# Reading an Antibody Interface, Edit by Edit

Target, the mitochondrial calcium uniporter of Dictyostelium discoideum: MHHHHHHEGELKTIMGQAKVSKLQEKMKLDPRSKITFNDFKGIAKEVGIEEKEINSVSNALAQSGSIIYLPNSLNENLKTSVFTKPAHIYQSLEHILDIENKGVG

Starting antibody, heavy chain (HC) then light chain (LC), each numbered straight through from its first residue: VH: QVHLVQSGAEVKEPGSSVTVSCKASGGIFSNLIISWVRQAPGQGLEWMGGIMLVFETTTSAQRFQGRVTFTADESTTTVYMDLSSLRSDDTAVYYCARAVRIRRRGGGGELRNILKSWGQGTLVTVSS VL: EIVMTQSPATLSLSSGERATLSCRASRSVNNNLAWYQQKPGQAPRLLIYDASKRLTGFSARFAGSGSGTEFTLTISSLQSEDSAIYYCQQDLGLDLLTFGQGTKVEIK

Modelled complex:
Amino acid sequence: MHHHHHHEGELKTIMGQAKVSKLQEKMKLDPRSKITFNDFKGIAKEVGIEEKEINSVSNALAQSGSIIYLPNSLNENLKTSVFTKPAHIYQSLEHILDIENKGVG
Amino acid sequence: QVHLVQSGAEVKEPGSSVTVSCKASGGIFSNLIISWVRQAPGQGLEWMGGIMLVFETTTSAQRFQGRVTFTADESTTTVYMDLSSLRSDDTAVYYCARAVRIRRRGGGGELRNILKSWGQGTLVTVSS
Amino acid sequence: EIVMTQSPATLSLSSGERATLSCRASRSVNNNLAWYQQKPGQAPRLLIYDASKRLTGFSARFAGSGSGTEFTLTISSLQSEDSAIYYCQQDLGLDLLTFGQGTKVEIK
């Protein structure tokens, strides 16, 4: 029987969400729509996101559509770029509406 | 809805070049992501590369580097695939196809290169 | 490069039988796996995305499953209109796509 640390995990999640929200606010106020990944890391560290967390935060933001970040691209410029204001890019793209959500949130 | 209409069939000599056009209607042209996929007779699908207008860049699959070029003309909302130094094994149907993103419940989503909108295909025959 | 390998090459079954098509990736593609149906003389049609999510316009007889390196497309009761070649495709990145070589499904 393994001990479950439910309470401690919940506190870290709440603190992580606050930092990610501050990061998103900073990026929204920044006039640049395209920055380097090094710039992204700098902004993330300003709001208290640790170096070891940066990859997971960038992946989560990319999966939610909050940023476009393509670290596996064959194009060197794209590999190092973060698009922080992707909404207008999404306007023209055909989409599949995924309302079936296994595991709900 | 995005519709993709391609140029007609072509017959070419070995060593020549071909240009296949793909006119896009619907959406904002400067934001399109277009892939090119070919299919030799009786064979499978082969990704050749594409043009990501939204990122102002192109990518070619390694086996076609040096022979294929992707361009676009915003005024006619048309993308082009140019293949040079044609060989008989370049005989194939050439498709253009448009990437879509997934829009999930809760407002999230991600940009993917899954190909929902396809052109009708262009047969290019290279005589042997 | 991520190599996608499909099996079998050809699947000949009677109407009403269950077809099982396999797709293997040379390294993990998470659930970034699509299936396409292609009938003679036509462009491919997107059938499944995210390994298991079926597009509207396809029968519930089509079901996709798997993650990582092993994926399966099942057709639970083959109909004549299901005769086609089926391709899997990984979409782990925007600018590198690879397809499996295809599985031809035919009705005896």

Every structure and every outcome here comes from a structure prediction model, and none has been tested by experiment.

## Loops CDR-H3 and CDR-L3

Step 1. Do the edits HC T58Q, A99Y, L111H and K116R compromise recognition of the target? T58 sits in CDR-H2 and the other three in CDR-H3. The model finds no reliable placement for the parent sequence, so none of the old residues can be given a contact.

Result: Yes, predicted recognition is compromised. The edited antibody has no reliable placement either, so the contacts cannot explain the drop. The parent sequence stays as it was.

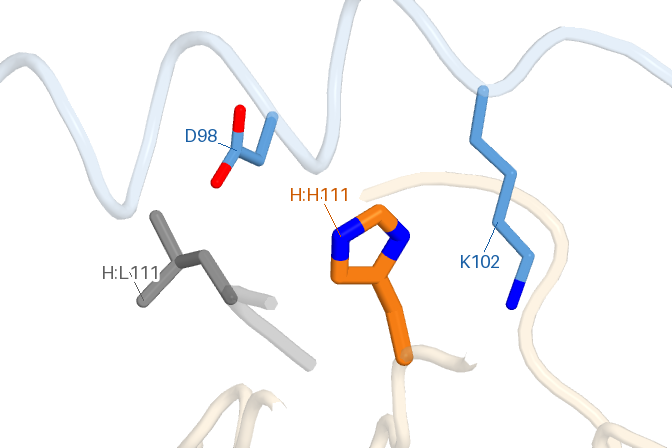
HC L111H, with the old side chain in gray, the new one in orange and target residues D98 and K102 in blue; the old binder is laid onto the new pose. Each close-up shows one of several predicted models, with close polar atoms joined by dashes; some don't hold up in repeat predictions, and the text doesn't count them.

Step 2. Does LC L94I sacrifice binding strength? L94 lies in CDR-L3, and its contacts are still unknown for want of a trusted pose.

Result: No, predicted strength improves, and I94 joins the parent sequence. I94 now rests against target L70. Two greasy side chains meeting is favorable, though leucine is just as greasy, so the gain over L94 is not really explained.

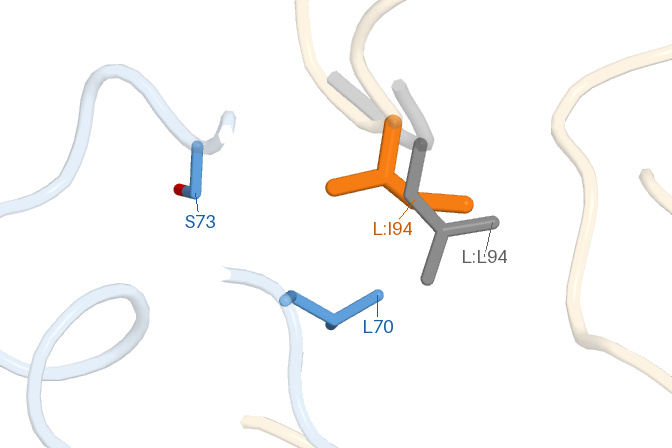
LC L94I, drawn with target residues L70 and S73.

Step 3. Are HC N31H and R101F, made together, bad news for binding? N31, in CDR-H1, hydrogen-bonds to target S92 and packs against it. R101, in CDR-H3, packs on target Y90 and H95, while its backbone pairs with that of E94 and I96.

Result: No, good news: predicted binding rises, and both edits are kept. H31 holds the S92 bond and also reaches H88 and I89. F101 keeps its backbone pairing and adds L93 to its packing. Elsewhere, HC R98 loses a salt bridge with E94. An aromatic ring probably suits this partly greasy surface better than a charged chain, but the two edits are not separated.

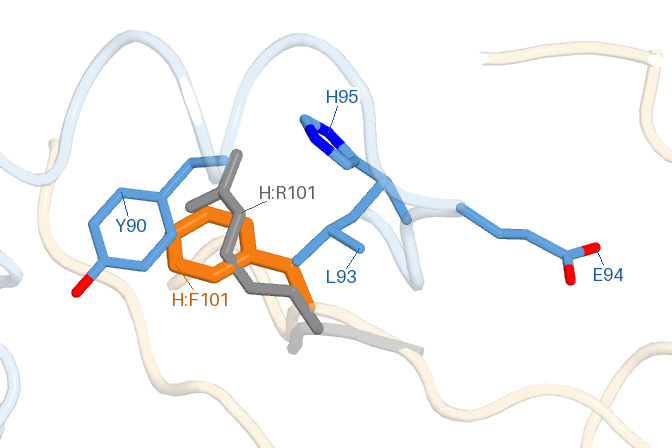
HC R101F, drawn with target residues Y90, L93, E94 and H95.

Step 4. Do HC F101T, HC G109D and LC D95N compromise recognition? F101 packs on target Y90, L93 and H95. G109, also in CDR-H3, pairs backbone to backbone with G65. D95, in CDR-L3, hydrogen-bonds to S73 and to the backbone of L74.

Result: Yes, predicted recognition is badly compromised, and the parent sequence stands. The model no longer places the antibody with any confidence. The edits remove an aromatic ring, add a charge and remove another; any of these could hurt, and this step cannot say which does.

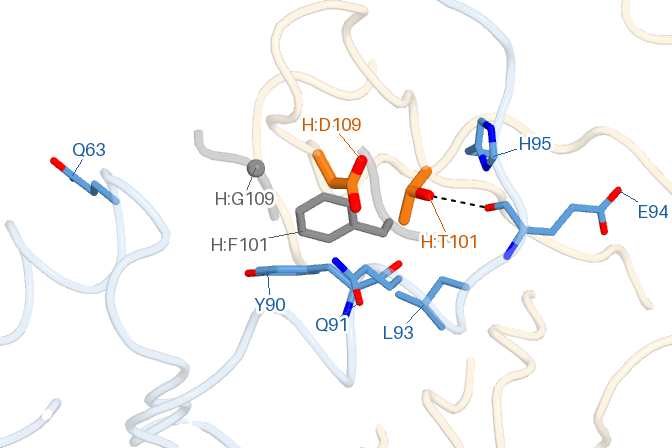
HC F101T and G109D, drawn with target residues Q63, Y90, Q91, L93, E94 and H95.

Step 5. Do HC A99T and F101Y sacrifice binding strength? A99, in CDR-H3, only grazes target E94. F101 has the packing and backbone pairing described above.

Result: Yes, some predicted strength is sacrificed, and neither edit is kept. T99 still only grazes E94, and Y101 repeats every contact of F101. The losses lie elsewhere: HC H31 leaves I89, and LC Y49 drops its hydrogen bond to D98. Tyrosine's added polarity may be unwelcome among greasy neighbors, but the contacts do not prove it.

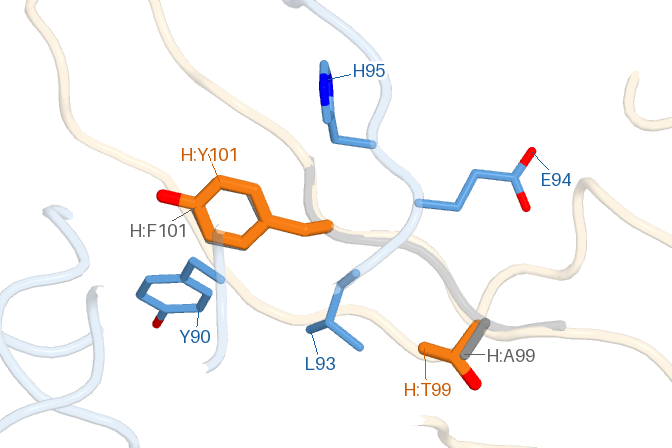
HC F101Y and A99T, drawn with target residues Y90, L93, E94 and H95.

Step 6. Is LC L96F bad news for binding? L96, in CDR-L3, packs on target L74.

Result: No, it's neutral news: the prediction hardly moves, and L96 stays in the parent sequence. F96 packs on the same L74. One greasy side chain stands in for another, which probably explains the tie.

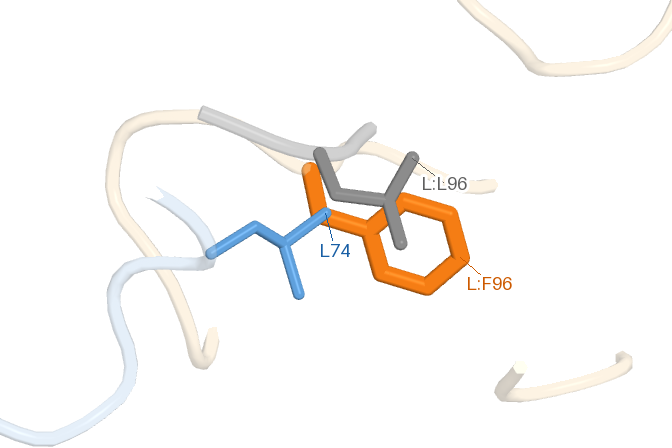
LC L96F, drawn with target residue L74.

## Loop CDR-H2 and its surroundings

Step 7. Do HC V54W, I102V and G109P compromise recognition? V54, in CDR-H2, packs on target I89. I102, in CDR-H3, packs on D98, and G109 pairs its backbone with G65.

Result: No, predicted recognition improves, and all three edits enter the parent sequence. The whole pose shifts. W54 now covers F83, H88 and I89, P109 packs on Y90 and H95, and V102 has no steady contact. HC T57 gains packing on N75 and L78. The broad aromatic surface of W54 likely helps, though the shared shift hides each edit's share.

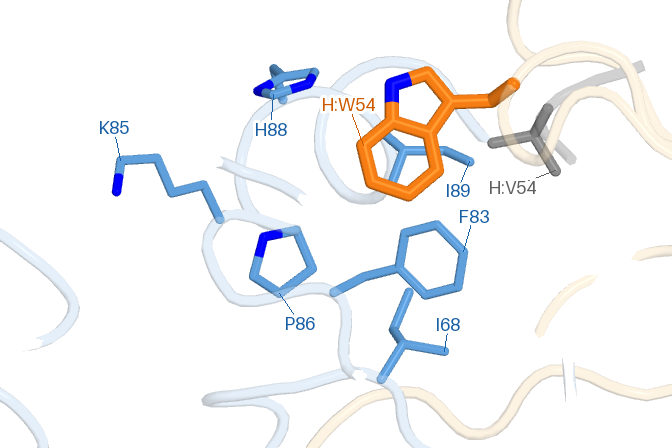
HC V54W, drawn with target residues I68, F83, K85, P86, H88 and I89.

Step 8. Do HC E56I, HC V102T, HC P109S and LC D95I sacrifice binding strength? E56, in CDR-H2, brushes target N77, and V102 touches nothing steadily. P109 packs on Y90 and H95. D95 hydrogen-bonds to S73 and to the backbone of L74 and N75.

Result: Yes, much of the predicted strength is sacrificed, and the parent sequence is unchanged. No trustworthy pose remains. Isoleucine cannot replace the hydrogen bonds of D95, a plausible cause, but three other edits came with it.

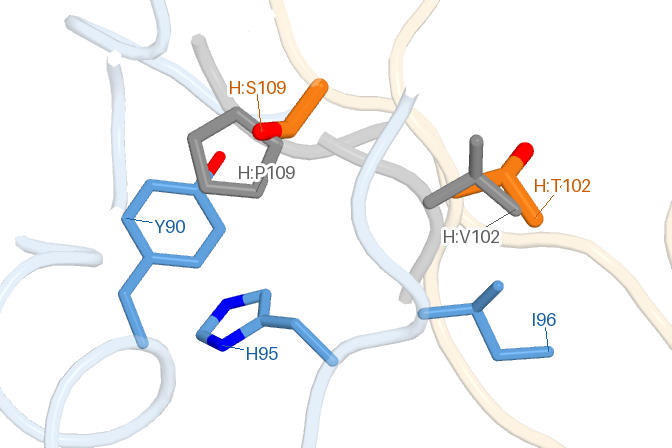
HC P109S and V102T laid onto the earlier design's pose, drawn with target residues Y90, H95 and I96.

Step 9. Are HC K116E and LC D95F bad news for binding? K116, in CDR-H3, forms a salt bridge with target E94. D95 makes the same hydrogen bonds as in the previous step.

Result: Yes, predicted binding suffers heavily, and both edits are dropped. Again the model cannot settle the antibody on the target. E116 would put a negative charge near the negative E94, and F95 cannot form D95's side-chain bonds. Either loss may matter; they are not isolated.

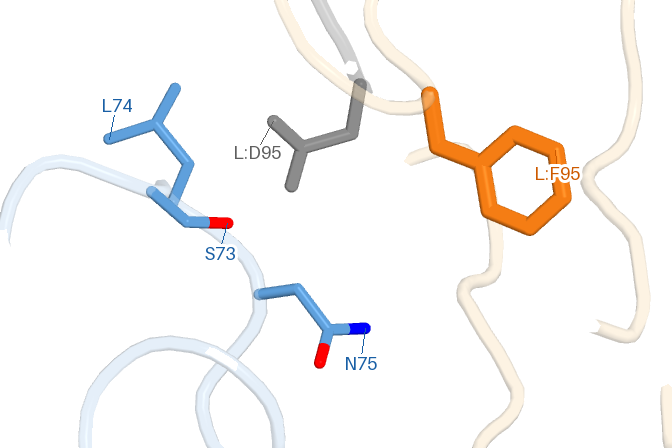
LC D95F, drawn with target residues S73, L74 and N75.

Step 10. Do HC T57V and G108S compromise recognition? T57, in CDR-H2, hydrogen-bonds to target N75 and packs on N75 and L78. G108, in CDR-H3, pairs its backbone with that of Q63.

Result: Yes, predicted recognition is compromised, and the parent sequence holds. V57 keeps only L78. S108 trades the Q63 pairing for a hydrogen bond to the backbone of S64, and HC F55 slips off L78. Valine has no polar group to offer N75, which may account for part of the drop.

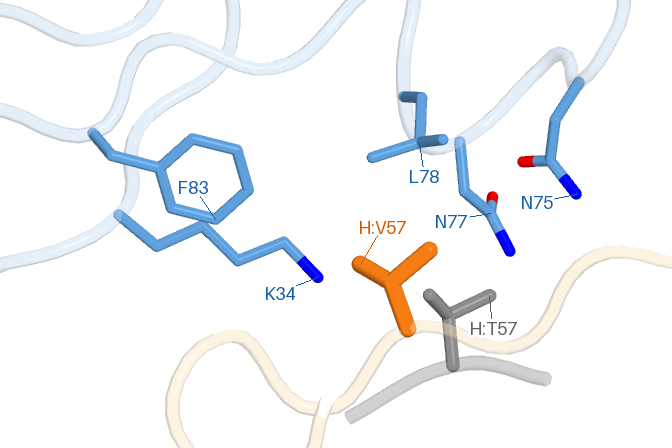
HC T57V, drawn with target residues K34, N75, N77, L78 and F83.

Step 11. Do HC H31F, T57I and S117I sacrifice binding strength? H31 packs on target I89 and S92 and hydrogen-bonds to S92. T57 has its bond to N75 and its packing on L78. S117, in CDR-H3, has no steady contact.

Result: Yes, predicted strength is sacrificed, and none of the three is kept. F31 packs on H88, I89 and S92, and I57 on N77 and L78, while I117 merely grazes E94. Packing survives but both hydrogen bonds disappear, a likely cost of replacing polar side chains with greasy ones.

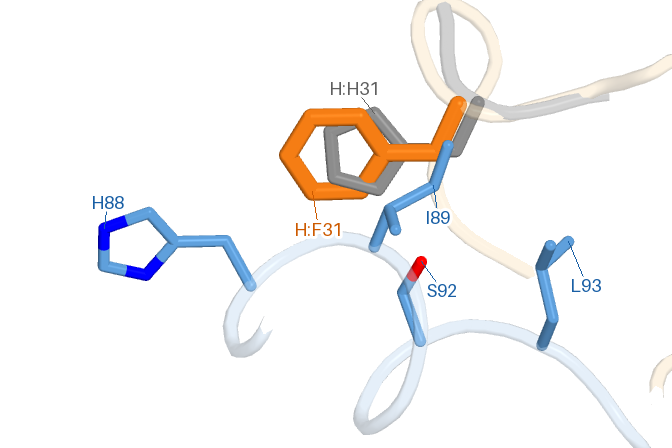
HC H31F, drawn with target residues H88, I89, S92 and L93.

Step 12. Are HC I28T, HC T59M, LC G93N and LC L97V bad news for binding? I28, in CDR-H1, packs on target S92, and T59, in CDR-H2, hydrogen-bonds to N75. G93 and L97, both in CDR-L3, have no steady contact.

Result: No, good news: predicted binding rises, and all four edits join the parent sequence. T28 only skims S92 and H95, M59 and V97 hold nothing steadily, and N93 packs on N72. Elsewhere, HC P109 gains I96 and LC Y49 gains a hydrogen bond to D98. Polar N93 beside polar N72 is a reasonable match, but the contacts do not say which edit helps.

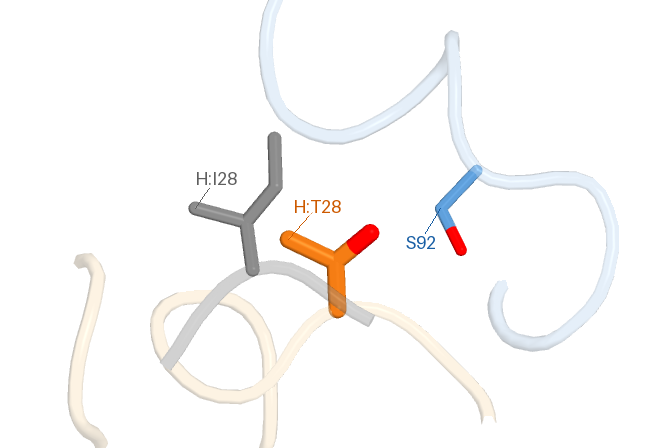
HC I28T, drawn with target residue S92.

## The light-chain edge

Step 13. Does LC Y49W compromise recognition? Y49 is a framework residue that hydrogen-bonds to target D98.

Result: Yes, predicted recognition is compromised, and Y49 stays. W49 packs on I96 and D98 but makes no hydrogen bond. HC R104 also loses its contacts with A62 and Q63. With only one edit made, the drop belongs to it, and the missing polar contact is a likely reason.

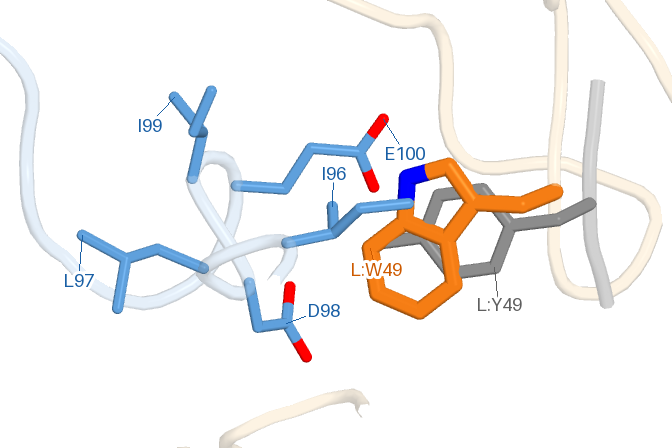
LC Y49W, drawn with target residues I96, L97, D98, I99 and E100.

Step 14. Does LC T56K sacrifice binding strength? T56, in CDR-L2, just grazes target E100.

Result: No, predicted strength is preserved, with no meaningful change, and T56 remains in the parent sequence. K56 grazes E100 as lightly as before. Opposite charges could attract, but the model shows no salt bridge, which fits the flat outcome.

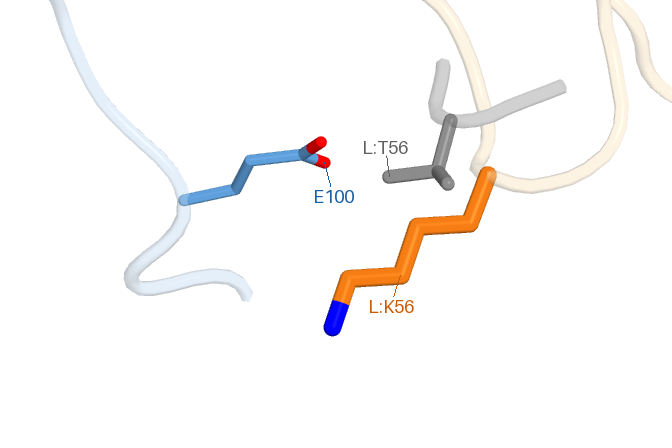
LC T56K, drawn with target residue E100.

## The heavy-chain loops together

Step 15. Is HC P109Y bad news for binding? P109 packs on target Y90 and I96.

Result: Yes, predicted binding suffers, and P109 is retained. Y109 packs on the same two residues, yet HC R104 loses its hydrogen bond to the backbone of A62 and HC G108 its backbone pairing with Q63. The bulkier side chain may disturb its loop neighbors.

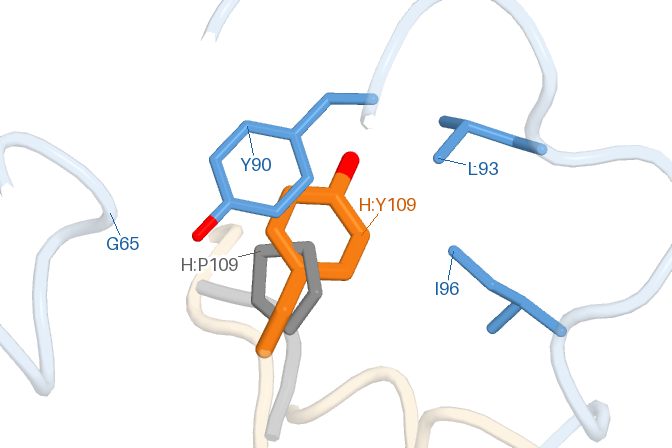
HC P109Y, drawn with target residues G65, Y90, L93 and I96.

Step 16. Does HC M52I compromise recognition? M52, in CDR-H2, packs on target L78.

Result: No, predicted recognition improves, and I52 enters the parent sequence. I52 packs on L78 just as M52 does. Around it, H31 gains a hydrogen bond to the backbone of H88, W54 reaches I68, and the backbone of F55 bonds to K34. The benefit seems to come through these neighbors, though why is unclear.

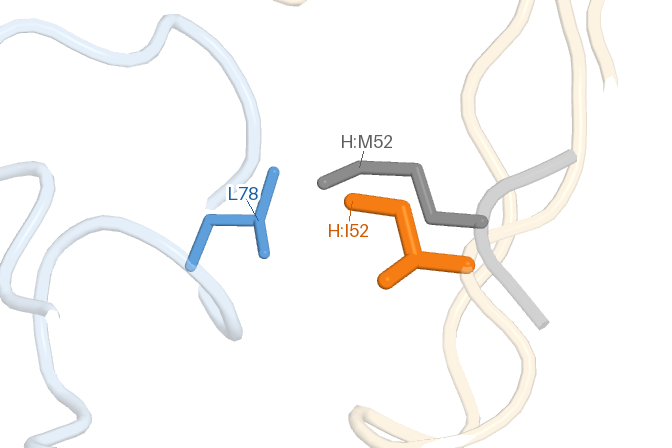
HC M52I, drawn with target residue L78.

Step 17. Do HC V100P, HC K116D and LC L55A sacrifice binding strength? V100 and K116, both in CDR-H3, pack on target L97. L55, in CDR-L2, grazes N101.

Result: Yes, predicted strength is sacrificed, and the parent sequence stands. P100 keeps L97, D116 hardly meets it, and A55 touches nothing steadily. H31 loses H88, and R98 loses its salt bridge with E94. A new negative charge near E94 may be unhelpful, but the edits are not separated.

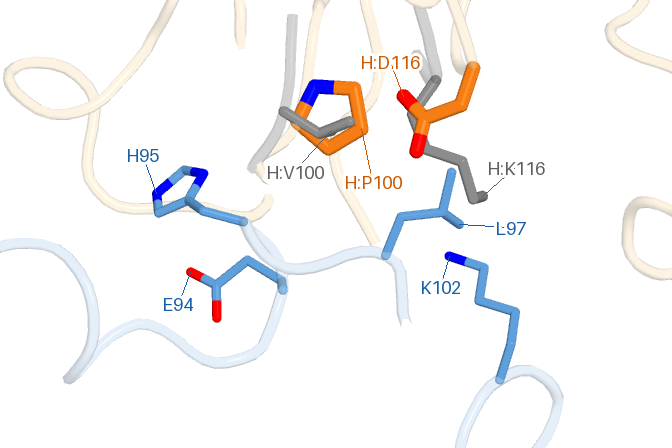
HC V100P and K116D, drawn with target residues E94, H95, L97 and K102.

## The whole interface

The best design overall is the parent sequence after step 16. It is predicted to be far better than the start, with a confidently placed interface.

Final antibody, HC then LC: VH: QVHLVQSGAEVKEPGSSVTVSCKASGGTFSHLIISWVRQAPGQGLEWMGGIILWFETTMSAQRFQGRVTFTADESTTTVYMDLSSLRSDDTAVYYCARAVFVRRRGGGPELRNILKSWGQGTLVTVSS VL: EIVMTQSPATLSLSSGERATLSCRASRSVNNNLAWYQQKPGQAPRLLIYDASKRLTGFSARFAGSGSGTEFTLTISSLQSEDSAIYYCQQDLNIDLVTFGQGTKVEIK

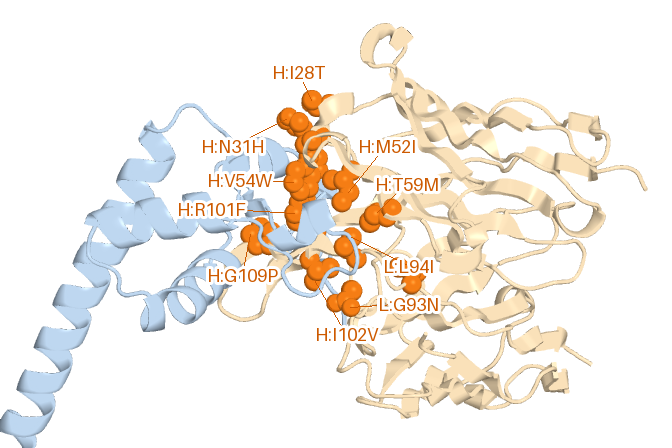
The whole final complex, target pale blue and binder pale orange, with side chains that differ from the start as orange spheres.

## What this target wants from a binder

The predictions favor greasy and aromatic side chains at the heart of the heavy chain. F101 packs on target I68, I89, Y90 and I96; threonine and tyrosine there both appear in weaker designs, always with other edits. W54 covers I68, F83 and I89, and I52 meets L78. The case for I52 over methionine is cleaner, since that edit was made alone.

Polar contacts frame this core. T57 is best left alone: valine and isoleucine both come with losses, in mixed company. H31 bonds to the backbone of H88. D95 of LC bonds to S73 and to the backbone of L74 and N75; asparagine, isoleucine and phenylalanine there all coincide with collapse, though never alone. Y49 of LC bonds to the backbone of D98, and tryptophan alone is worse.

Charge should complement the target. HC R98 pairs with E94, and LC K53 with D98. Acidic residues at HC 116, near E94, look best avoided, though both were tried alongside other edits. P109 is worth keeping, since tyrosine alone weakens the prediction. LC 96 and 56 are more forgiving: phenylalanine and lysine, respectively, change little.